The starting design is a 65-residue minibinder, two helices and a C-terminal tail, set against a DUF4440 domain-containing protein from Chlorobiales. All structures and effects on binding described here come from a prediction model, and none from a laboratory test.

Target sequence: MKVFLFLGLCGVLCADVRAQTDAGEAILAVLEAQVADWNRGDVRAFMRGYKVSDSTTFVSARGVEQGYEKILQRYLRSYPNAAAMGELKFEGLRVWLLSERHAVVNGQFVLTRRVASGNEERLSGYFTLLFEKTHEGWKIIVDHTS

Starting design: SMIYRILLRILSFLRRAENRLERALKKNPGNKVIKAAIAIVRAFKYAVEDALDEIDRANGRAPPA

Predicted complex (target, then binder):
């Protein structure tokens, strides 16, 4: 009797750990796909990591911009070609699952590009991302990058 | 830089104006005057953003979204 109750409880706890691991892996996979898309020079594909919504938010030193389309136009205008985009990588990614449907990711972006002088320029910043689980997968709903 | 901060304040104003006009358009769909006003505000917003991008790049910064 007691052994069966203990094994039942262990089964429930193991299933919860696996579900959390799967969610974290799915979120990291979205970010890895974004890096691959950026490094192919495909801003529109990179933007698939963001939720298509009027409420999707980008916060930066320039203030707060709301709306998926506004964020997309910002990226298209600021990064019109592969040379302007450079090579992106993420470092120090930490996933914090808040619930079944929301998570926080903290990390650092590193952007490397060749400038007009021929030298290589390394640019970096930190971000906090809020993810929401949608019917289309995990999507960014708030991006704060500095 | 004073110029950079002035541009940020103009951008904040243009973003607020765009948002108010978009809400007004939702209440009055098809209003051509509101549509034209949005287009004008966006053109100024893009020009300010382009200037900010140029300043950021000149100072070794990556323009944000």
């Amino acid at each position: 009797m007691k052994v069966f109750l203990f094994l039942g409880l262990c089964g429930v706890l193991c299933a919860d750990v696996r579900a959390q691991t799967d969610a974290g892996e799915a979120i990291l996979a979205v970010l890895e796909a974004q890096v691959a898309d950026w490094n192919r020079g495909d801003v529109r594909a990179f933007m698939r990591g963001y939720k298509v919504s009027d409420s999707t938010t980008f916060v930066s030193a320039r203030g707060v911009e709301q709306g998926y389309e506004k964020i997309l136009q910002r990226y298209l205008r600021s990064y019109p070609n592969a040379a302007a985009m450079g090579e992106l990588k993420f470092e120090g990614l930490r996933v914090w699952l808040l619930s079944e449907r929301h998570a926080v990711v903290n990390g650092q972006f590193v952007l490397t590009r060749r400038v007009a002088s021929g030298n290589e320029e390394r640019l970096s910043g930190y971000f906090t991302l809020l993810f929401e689980k949608t019917h289309e997968g995990w999507k960014i709903i708030v991006d704060h990058t500095s | 830089s004073m110029i950079y901060r002035i541009l940020l304040r103009i951008l904040s104003f243009l973003r607020r104006a765009e948002n108010r006009l978009e809400r007004a358009l939702k209440k009055n769909p098809g209003n051509k005057v509101i549509k034209a006003a949005i287009a004008i505000v966006r053109a100024f917003k893009y020009a300010v953003e382009d200037a900010l991008d140029e300043i950021d790049r000149a100072n070794g910064r990556a323009p944000p979204a």

The binder's helices flank the target's loop residue Arg62, with Leu8, Leu11 and Leu52 against its side chain and Asp53 and Asp56 pairing with its charge. In the first helix, Arg15 forms a salt bridge with target Glu65, while Glu18, Asn19 and Glu22 gather around target Lys70. Acidic residues of the second helix meet target Arg74 and Arg77, and the tail ends with Ala65 against target Phe58 and Tyr75. Each trial modifies the parent, meaning the best design so far.

## Trial 1: The terminal alanine

With A65L, the binder is predicted to bind more tightly. Leu65 keeps alanine's contacts with target Phe58 and Tyr75, and adds packing and a backbone hydrogen bond to target Arg74. The larger nonpolar side chain probably covers this aromatic surface better, although some polar contacts elsewhere are lost. This design becomes the parent.

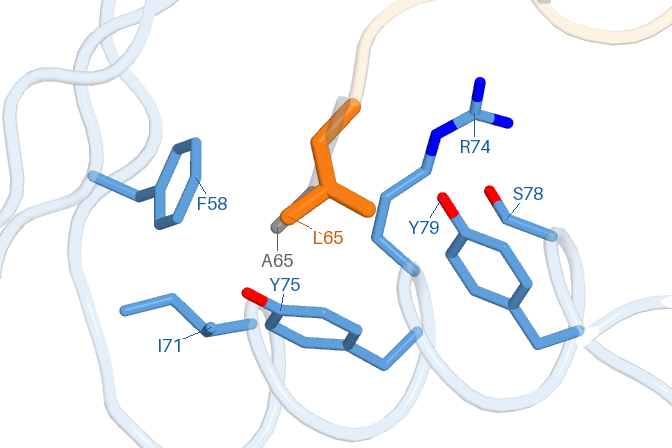
A65L near target Phe58, Arg74 and Tyr75, with the old side chain gray, the new one orange and target residues blue. Here and below, any dashes link polar atoms that lie close in one sampled model; the discussion ignores those that don't recur across predictions.

## Trial 2: First helix and terminus

Y4E/N19S/E22Q/L65R greatly reduces predicted binding, and the model cannot place the binder reliably. In the parent, binder Asn19 and Glu22 engage target Lys70, and Leu65 rests on aromatic rings. Neutralizing Glu22 and putting a charge at the terminus could each be costly, but their effects cannot be separated.

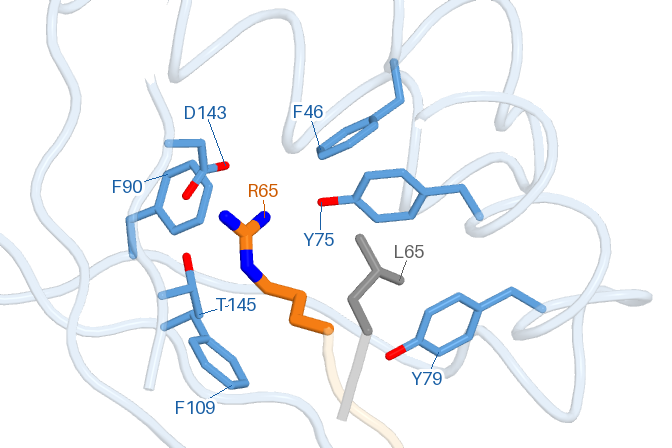
L65R, overlaid on the parent's pose, near target Phe46, Tyr75 and Phe109.

## Trial 3: Glutamate in the tail

The P64E variant is predicted to bind more weakly. Binder Pro64 lies against target Ala61 and Arg62, its backbone bonded to target Arg74. Glutamate pairs with both arginines and hydrogen-bonds to target Ser60, but binder Glu49 loses its salt bridges to target Arg74 and Arg77. In this parent, the new pairs may not repay those losses and the loss of proline's rigidity.

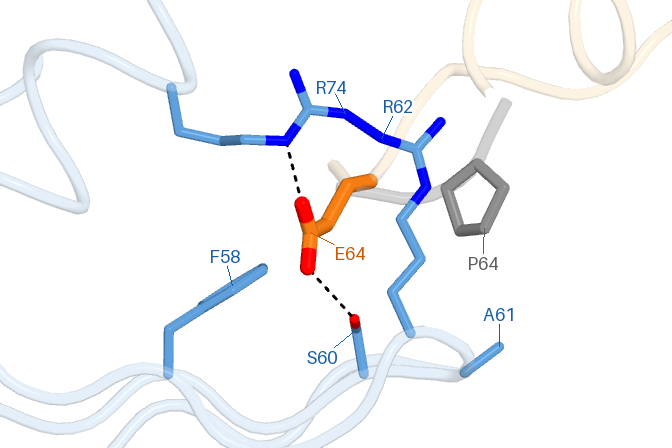
P64E beside target Ser60, Arg62 and Arg74.

## Trial 4: Serine in the tail

Predicted binding falls sharply with P64S. Serine only grazes the target, and the backbone hydrogen bonds from binder positions 64 and 65 to target Arg74 disappear. It offers neither proline's restraint nor glutamate's charge, which may explain why it fares worse than both.

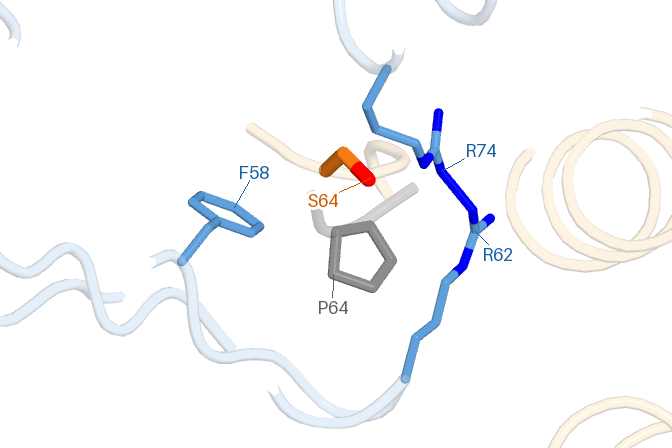
P64S near target Phe58, Arg62 and Arg74, with the parent overlaid on the new pose.

## Trial 5: An amide at the terminus

L65Q gives a binder that is predicted to bind more weakly. Leucine's packing against target Phe58, Arg74 and Tyr75 is gone, and Gln65 holds only a backbone hydrogen bond to Tyr75. A polar amide seems a poor replacement for hydrocarbon on this surface.

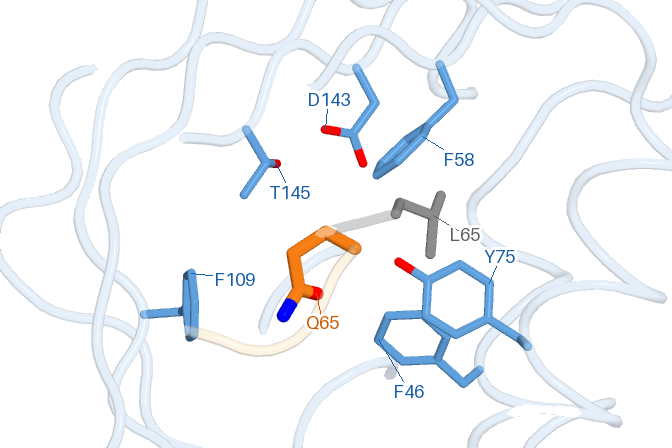
L65Q near target Phe58, Tyr75 and Phe109, with the parent overlaid on the new pose.

## Trial 6: Leucine earlier in the tail

After A62L, predicted binding is essentially unchanged. Both alanine and leucine touch target Leu123, and the added bulk finds no new partner. The parent keeps Ala62.

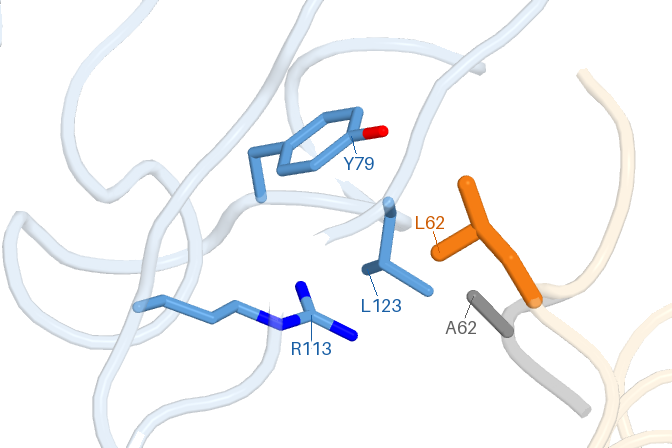
A62L near target Tyr79, Arg113 and Leu123.

## Trial 7: Charges along the first helix

R15E/E18M/K26H/L52I is predicted to bind far more weakly, and no dependable complex emerges. The parent's Arg15 bonds to the backbone of target Arg62 and pairs with target Glu65, so a glutamate here would face its own charge. The set also disturbs the binder's contacts with target Lys70 and Asp54 and the packing of Leu52, so charge reversal is only one candidate cause.

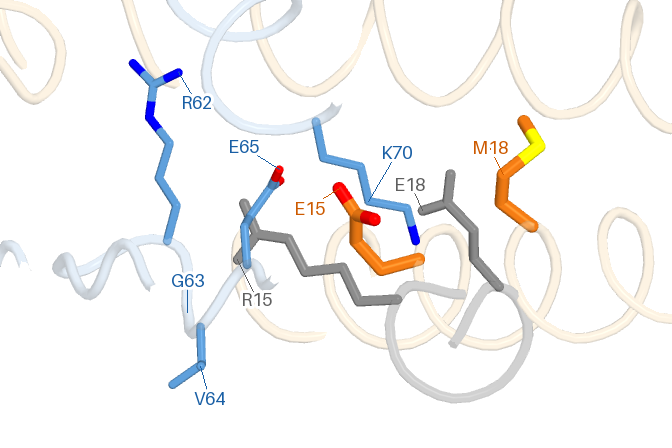
R15E and E18M near target Arg62, Glu65 and Lys70.

## Trial 8: Three leucines and a glutamate

Predicted binding is greatly reduced by L8Y/E22Q/L52K/L65M, which leaves the binder's position uncertain. Binder Leu8 and Leu52 previously lay against target Arg62, where tyrosine might crowd the arginine and lysine might repel it. The salt bridge to target Lys70 and the terminal leucine are also given up, so no single cause is established.

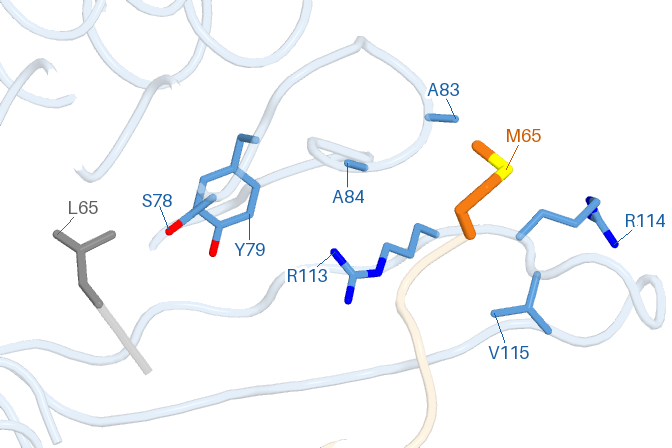
L65M, overlaid on the parent's pose, near target Ser78, Tyr79 and Arg113.

## Trial 9: Glycine in the first helix

With E22G alone, predicted binding is reduced. Binder Glu22 packs against target Lys70 and pairs with its charge, whereas glycine makes no lasting contact. This suggests that the acid is useful, though glycine may also loosen the helix.

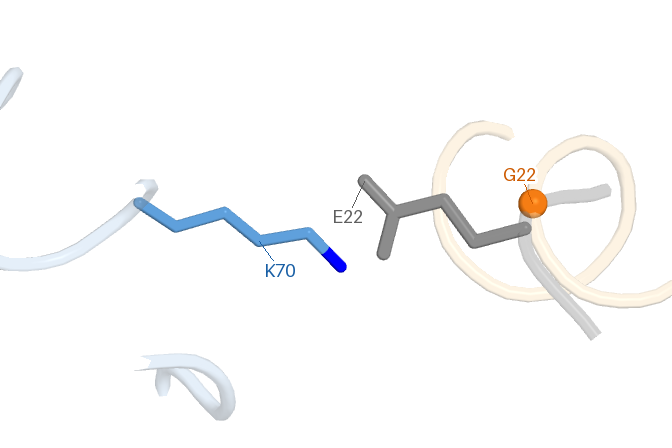
E22G opposite target Lys70.

## Trial 10: Both helices and the tail

The combination Y4Q/D53E/P64R/L65M is predicted to bind much more weakly. Binder Met65 reaches a hydrophobic pocket that includes target Trp38, Phe46, Leu88 and Phe109. However, binder Glu53 keeps the salt bridge to target Arg62 without the one to Arg74, and binder Arg64 brings positive charge to an arginine-rich region. Position 4 has little contact either way. Reaching the pocket is not enough in this combination.

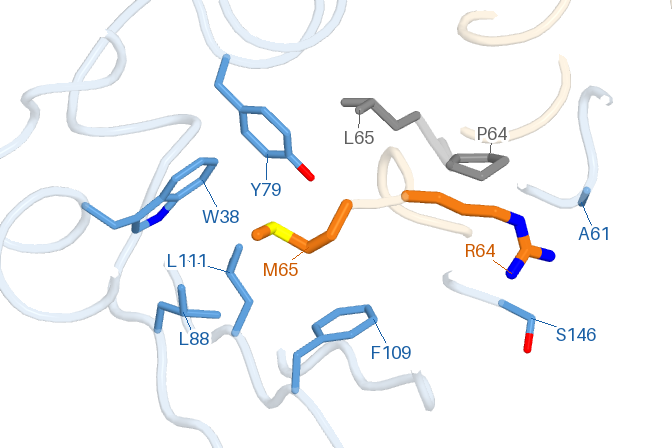
L65M and P64R near target Trp38, Ala61, Leu88 and Phe109, with the parent overlaid on the new pose.

## Trial 11: Around the target's loop

L11A/K45Y/D56E brings a large drop in predicted binding, with no reliable arrangement of the complex. In the parent, binder Leu11 and Asp56 hold target Arg62, and binder Lys45 pairs with target Glu65. Shortening the leucine and removing the lysine's charge plausibly weaken both anchors, although neither is tested alone.

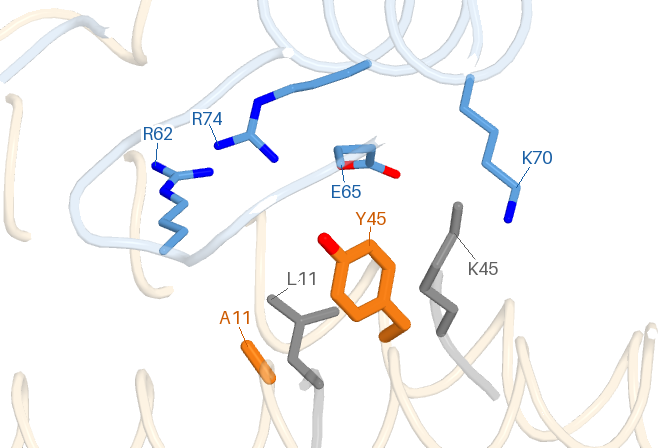
K45Y and L11A near target Arg62, Glu65 and Arg74.

## Trial 12: Second helix and the end of the tail

Predicted binding is improved by F44E/P64E/L65F. Binder Phe65 leaves target Phe58 for the pocket formed by target Trp38, Phe46, Tyr75, Tyr79, Leu88, Phe109 and Leu111, a natural setting for an aromatic ring. Binder Glu64 bonds to target Ser60 and pairs with Arg62 and Arg74, while position 44 stays out of contact.

Since P64E alone was unfavorable, the ring is an attractive explanation, but the substitutions may depend on one another. All three pass into the new parent.

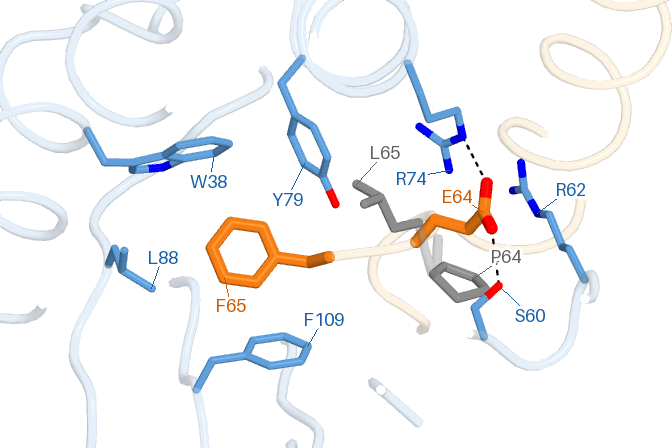
L65F and P64E near target Trp38, Arg62, Arg74 and Phe109, with the earlier parent overlaid on the new pose.

## Trial 13: Tryptophan at the terminus

The F65W design is predicted to bind far more weakly. Tryptophan touches the same pocket residues as phenylalanine, adds target Phe90 and hydrogen-bonds to target Tyr79. The backbone bond to target Tyr75 is lost, as is binder Ala62's contact with target Phe109. These changes hardly explain so large a drop, though the bigger ring may strain the fit.

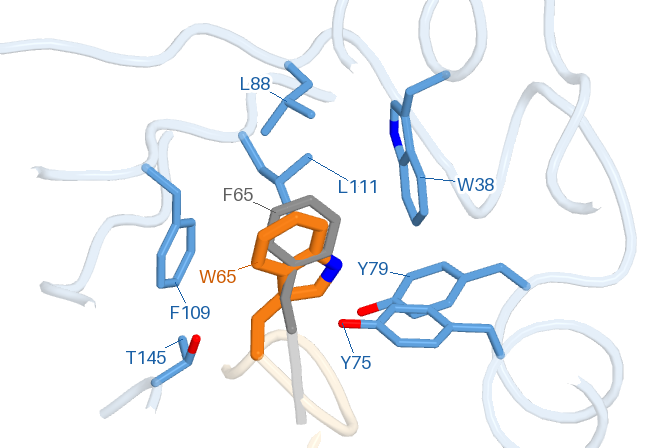
F65W among target Trp38, Tyr75, Tyr79 and Phe109.

## Trial 14: Three acids and the terminal ring

With E22S/D53I/E64Q/F65H, predicted binding is greatly reduced and the model settles on no trustworthy complex. The binder gives up acids that paired with target Lys70, Arg62 and Arg74, and its pocket residue becomes more polar. Any of these changes could contribute.

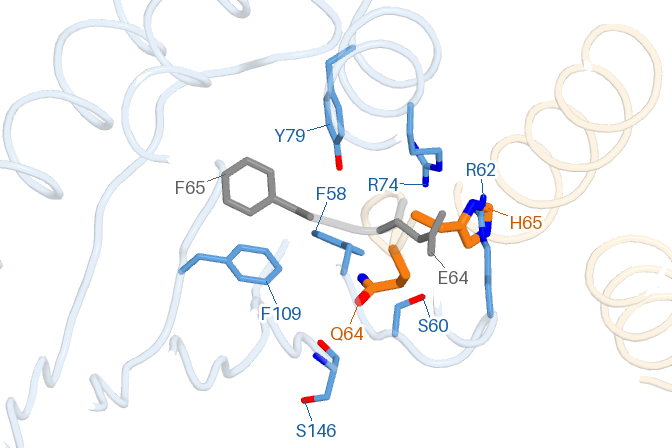
F65H and E64Q, overlaid on the parent's pose, near target Arg62, Arg74 and Phe109.

## Trial 15: Both helices and the tail's alanine

E18W/E22D/E54A/A62G is predicted to bind more tightly. Binder Glu18 sat close to the like-charged target Glu65; tryptophan removes that possible repulsion and lies against target Lys70. Binder Asp22 preserves the salt bridge to that lysine, and Asn19 gains a hydrogen bond to the backbone of target Gln66.

Binder position 54 remains out of contact, while Gly62 gives up packing on target Phe109 and Leu123 and only brushes Arg113. No substitution can be credited alone, and all four are carried forward.

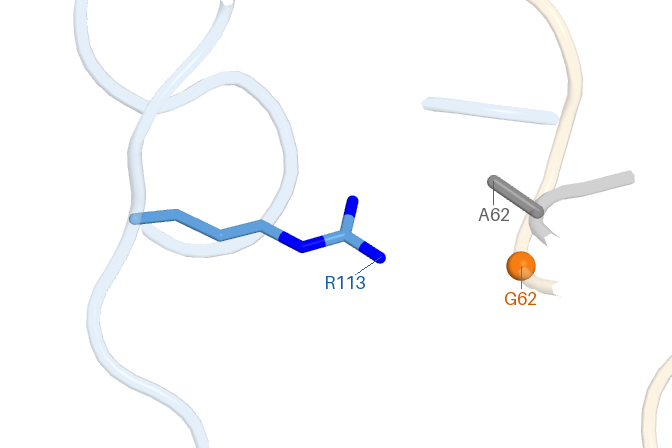
A62G near target Arg113, with the earlier parent overlaid on the new pose.

## Trial 16: Leucines and a proline

Predicted binding drops steeply with R15L/E49P/D53L/P63L, and the binder has no well-defined placement. Binder Arg15, Glu49 and Asp53 had paired with target Glu65, Arg77 and Arg62, respectively, and Pro63 had rested on target Tyr79 and Arg113. The nonpolar replacements cannot form those salt bridges, and a proline at 49 may also distort the helix.

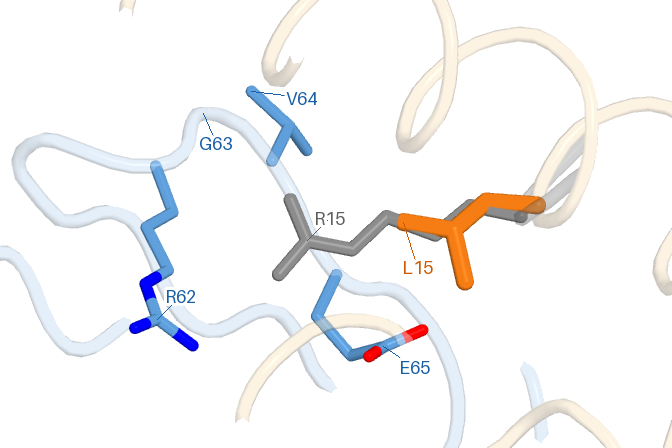
R15L, overlaid on the parent's pose, near target Arg62, Val64 and Glu65.

## Trial 17: Positions away from the target

L25Q/N28D/R42K leaves predicted binding about the same. None of these binder positions makes sustained contact with the target before or after, which fits the outcome. The parent is retained.

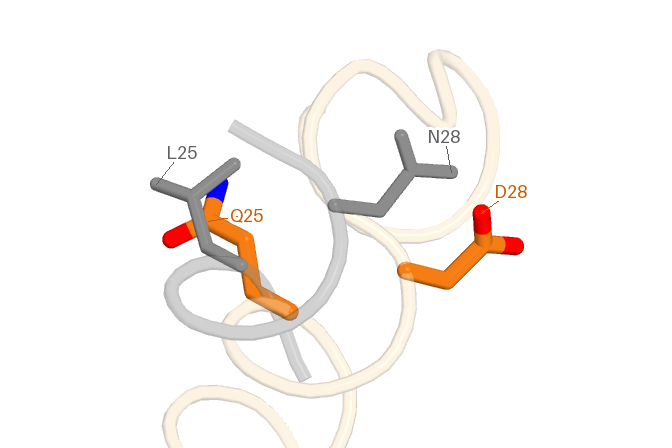
L25Q and N28D, with no target residue close enough to be drawn.

## Trial 18: Second helix and the tail's glutamate

The L52M/D53A/D56E/E64R variant is predicted to bind much more weakly and yields no credible bound structure. The parent's Leu52, Asp53 and Asp56 all engage target Arg62, and its Glu64 bonds to target Ser60. Removing two acids and adding an arginine probably spoils the match to this positive surface, though the individual costs are unknown.

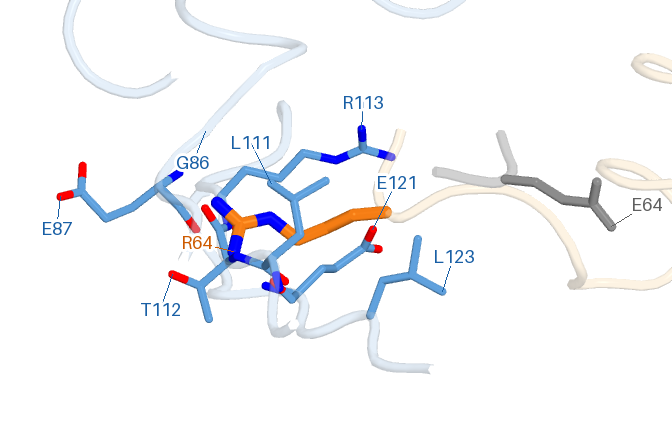
E64R, overlaid on the parent's pose, near target Glu87, Arg113 and Glu121.

## Trial 19: Polar contacts on the helices

N19L/K26L/D56E reduces predicted binding. Binder Leu19 touches target Gln66 but cannot make asparagine's hydrogen bonds to that residue's backbone and to target Lys70. Binder Leu26 loses the salt bridge to target Asp54, while Glu56 keeps the one to target Arg62. The lost polar contacts are the likelier cause, though not an isolated one.

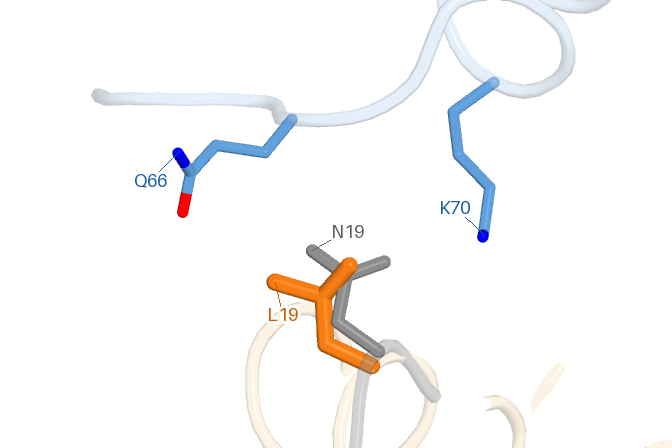
N19L beside target Gln66 and Lys70.

## The best design and what the target wants

The best design comes from trial 15 and differs from the start by E18W/E22D/F44E/E54A/A62G/P64E/A65F. It is predicted to bind much more tightly than the starting design, with a confidently modelled interface.

Best design: SMIYRILLRILSFLRRAWNRLDRALKKNPGNKVIKAAIAIVRAEKYAVEDALDAIDRANGRGPEF

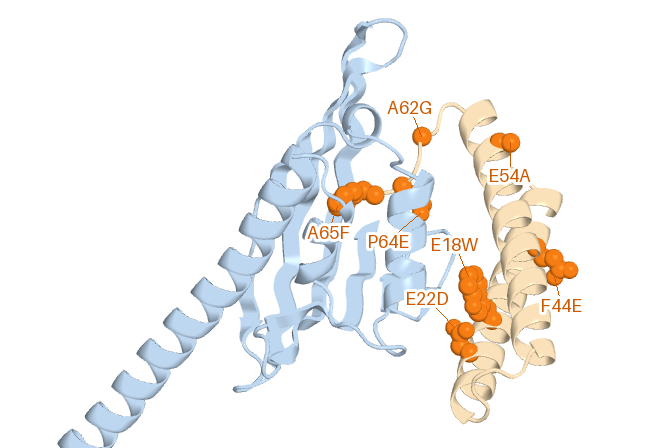
The whole final complex, with the target pale blue, the binder pale orange and side chains that differ from the start as orange spheres.

The predictions favor a hydrophobic residue at binder position 65, with phenylalanine seated among target Trp38, Phe46, Tyr75, Leu88 and Phe109 in the best design. Position 64 appears to depend on context: proline is preferred beside Leu65, while glutamate accompanies Phe65 and bonds to target Ser60.

Along the helices, the favored designs surround target Arg62 with binder Leu8, Leu11, Leu52, Asp53 and Asp56. They meet target Lys70 with an acid at 22, a hydrogen-bonding Asn19 and, in the best design, Trp18. Binder Arg15 and Lys45 complement target Glu65, Lys26 pairs with target Asp54, and Glu49 and Asp50 pair with target Arg77. Much of this pattern is inferred from contacts and grouped substitutions.

Single substitutions argue against glutamine or tryptophan at binder position 65, serine at 64 and glycine at 22. Grouped ones caution against stripping away salt bridges or placing positive charge near the target's arginines. Extra contacts alone do not reliably improve predicted binding, which seems to depend on matched charges along the helices and a nonpolar side chain of suitable size at the tail's end.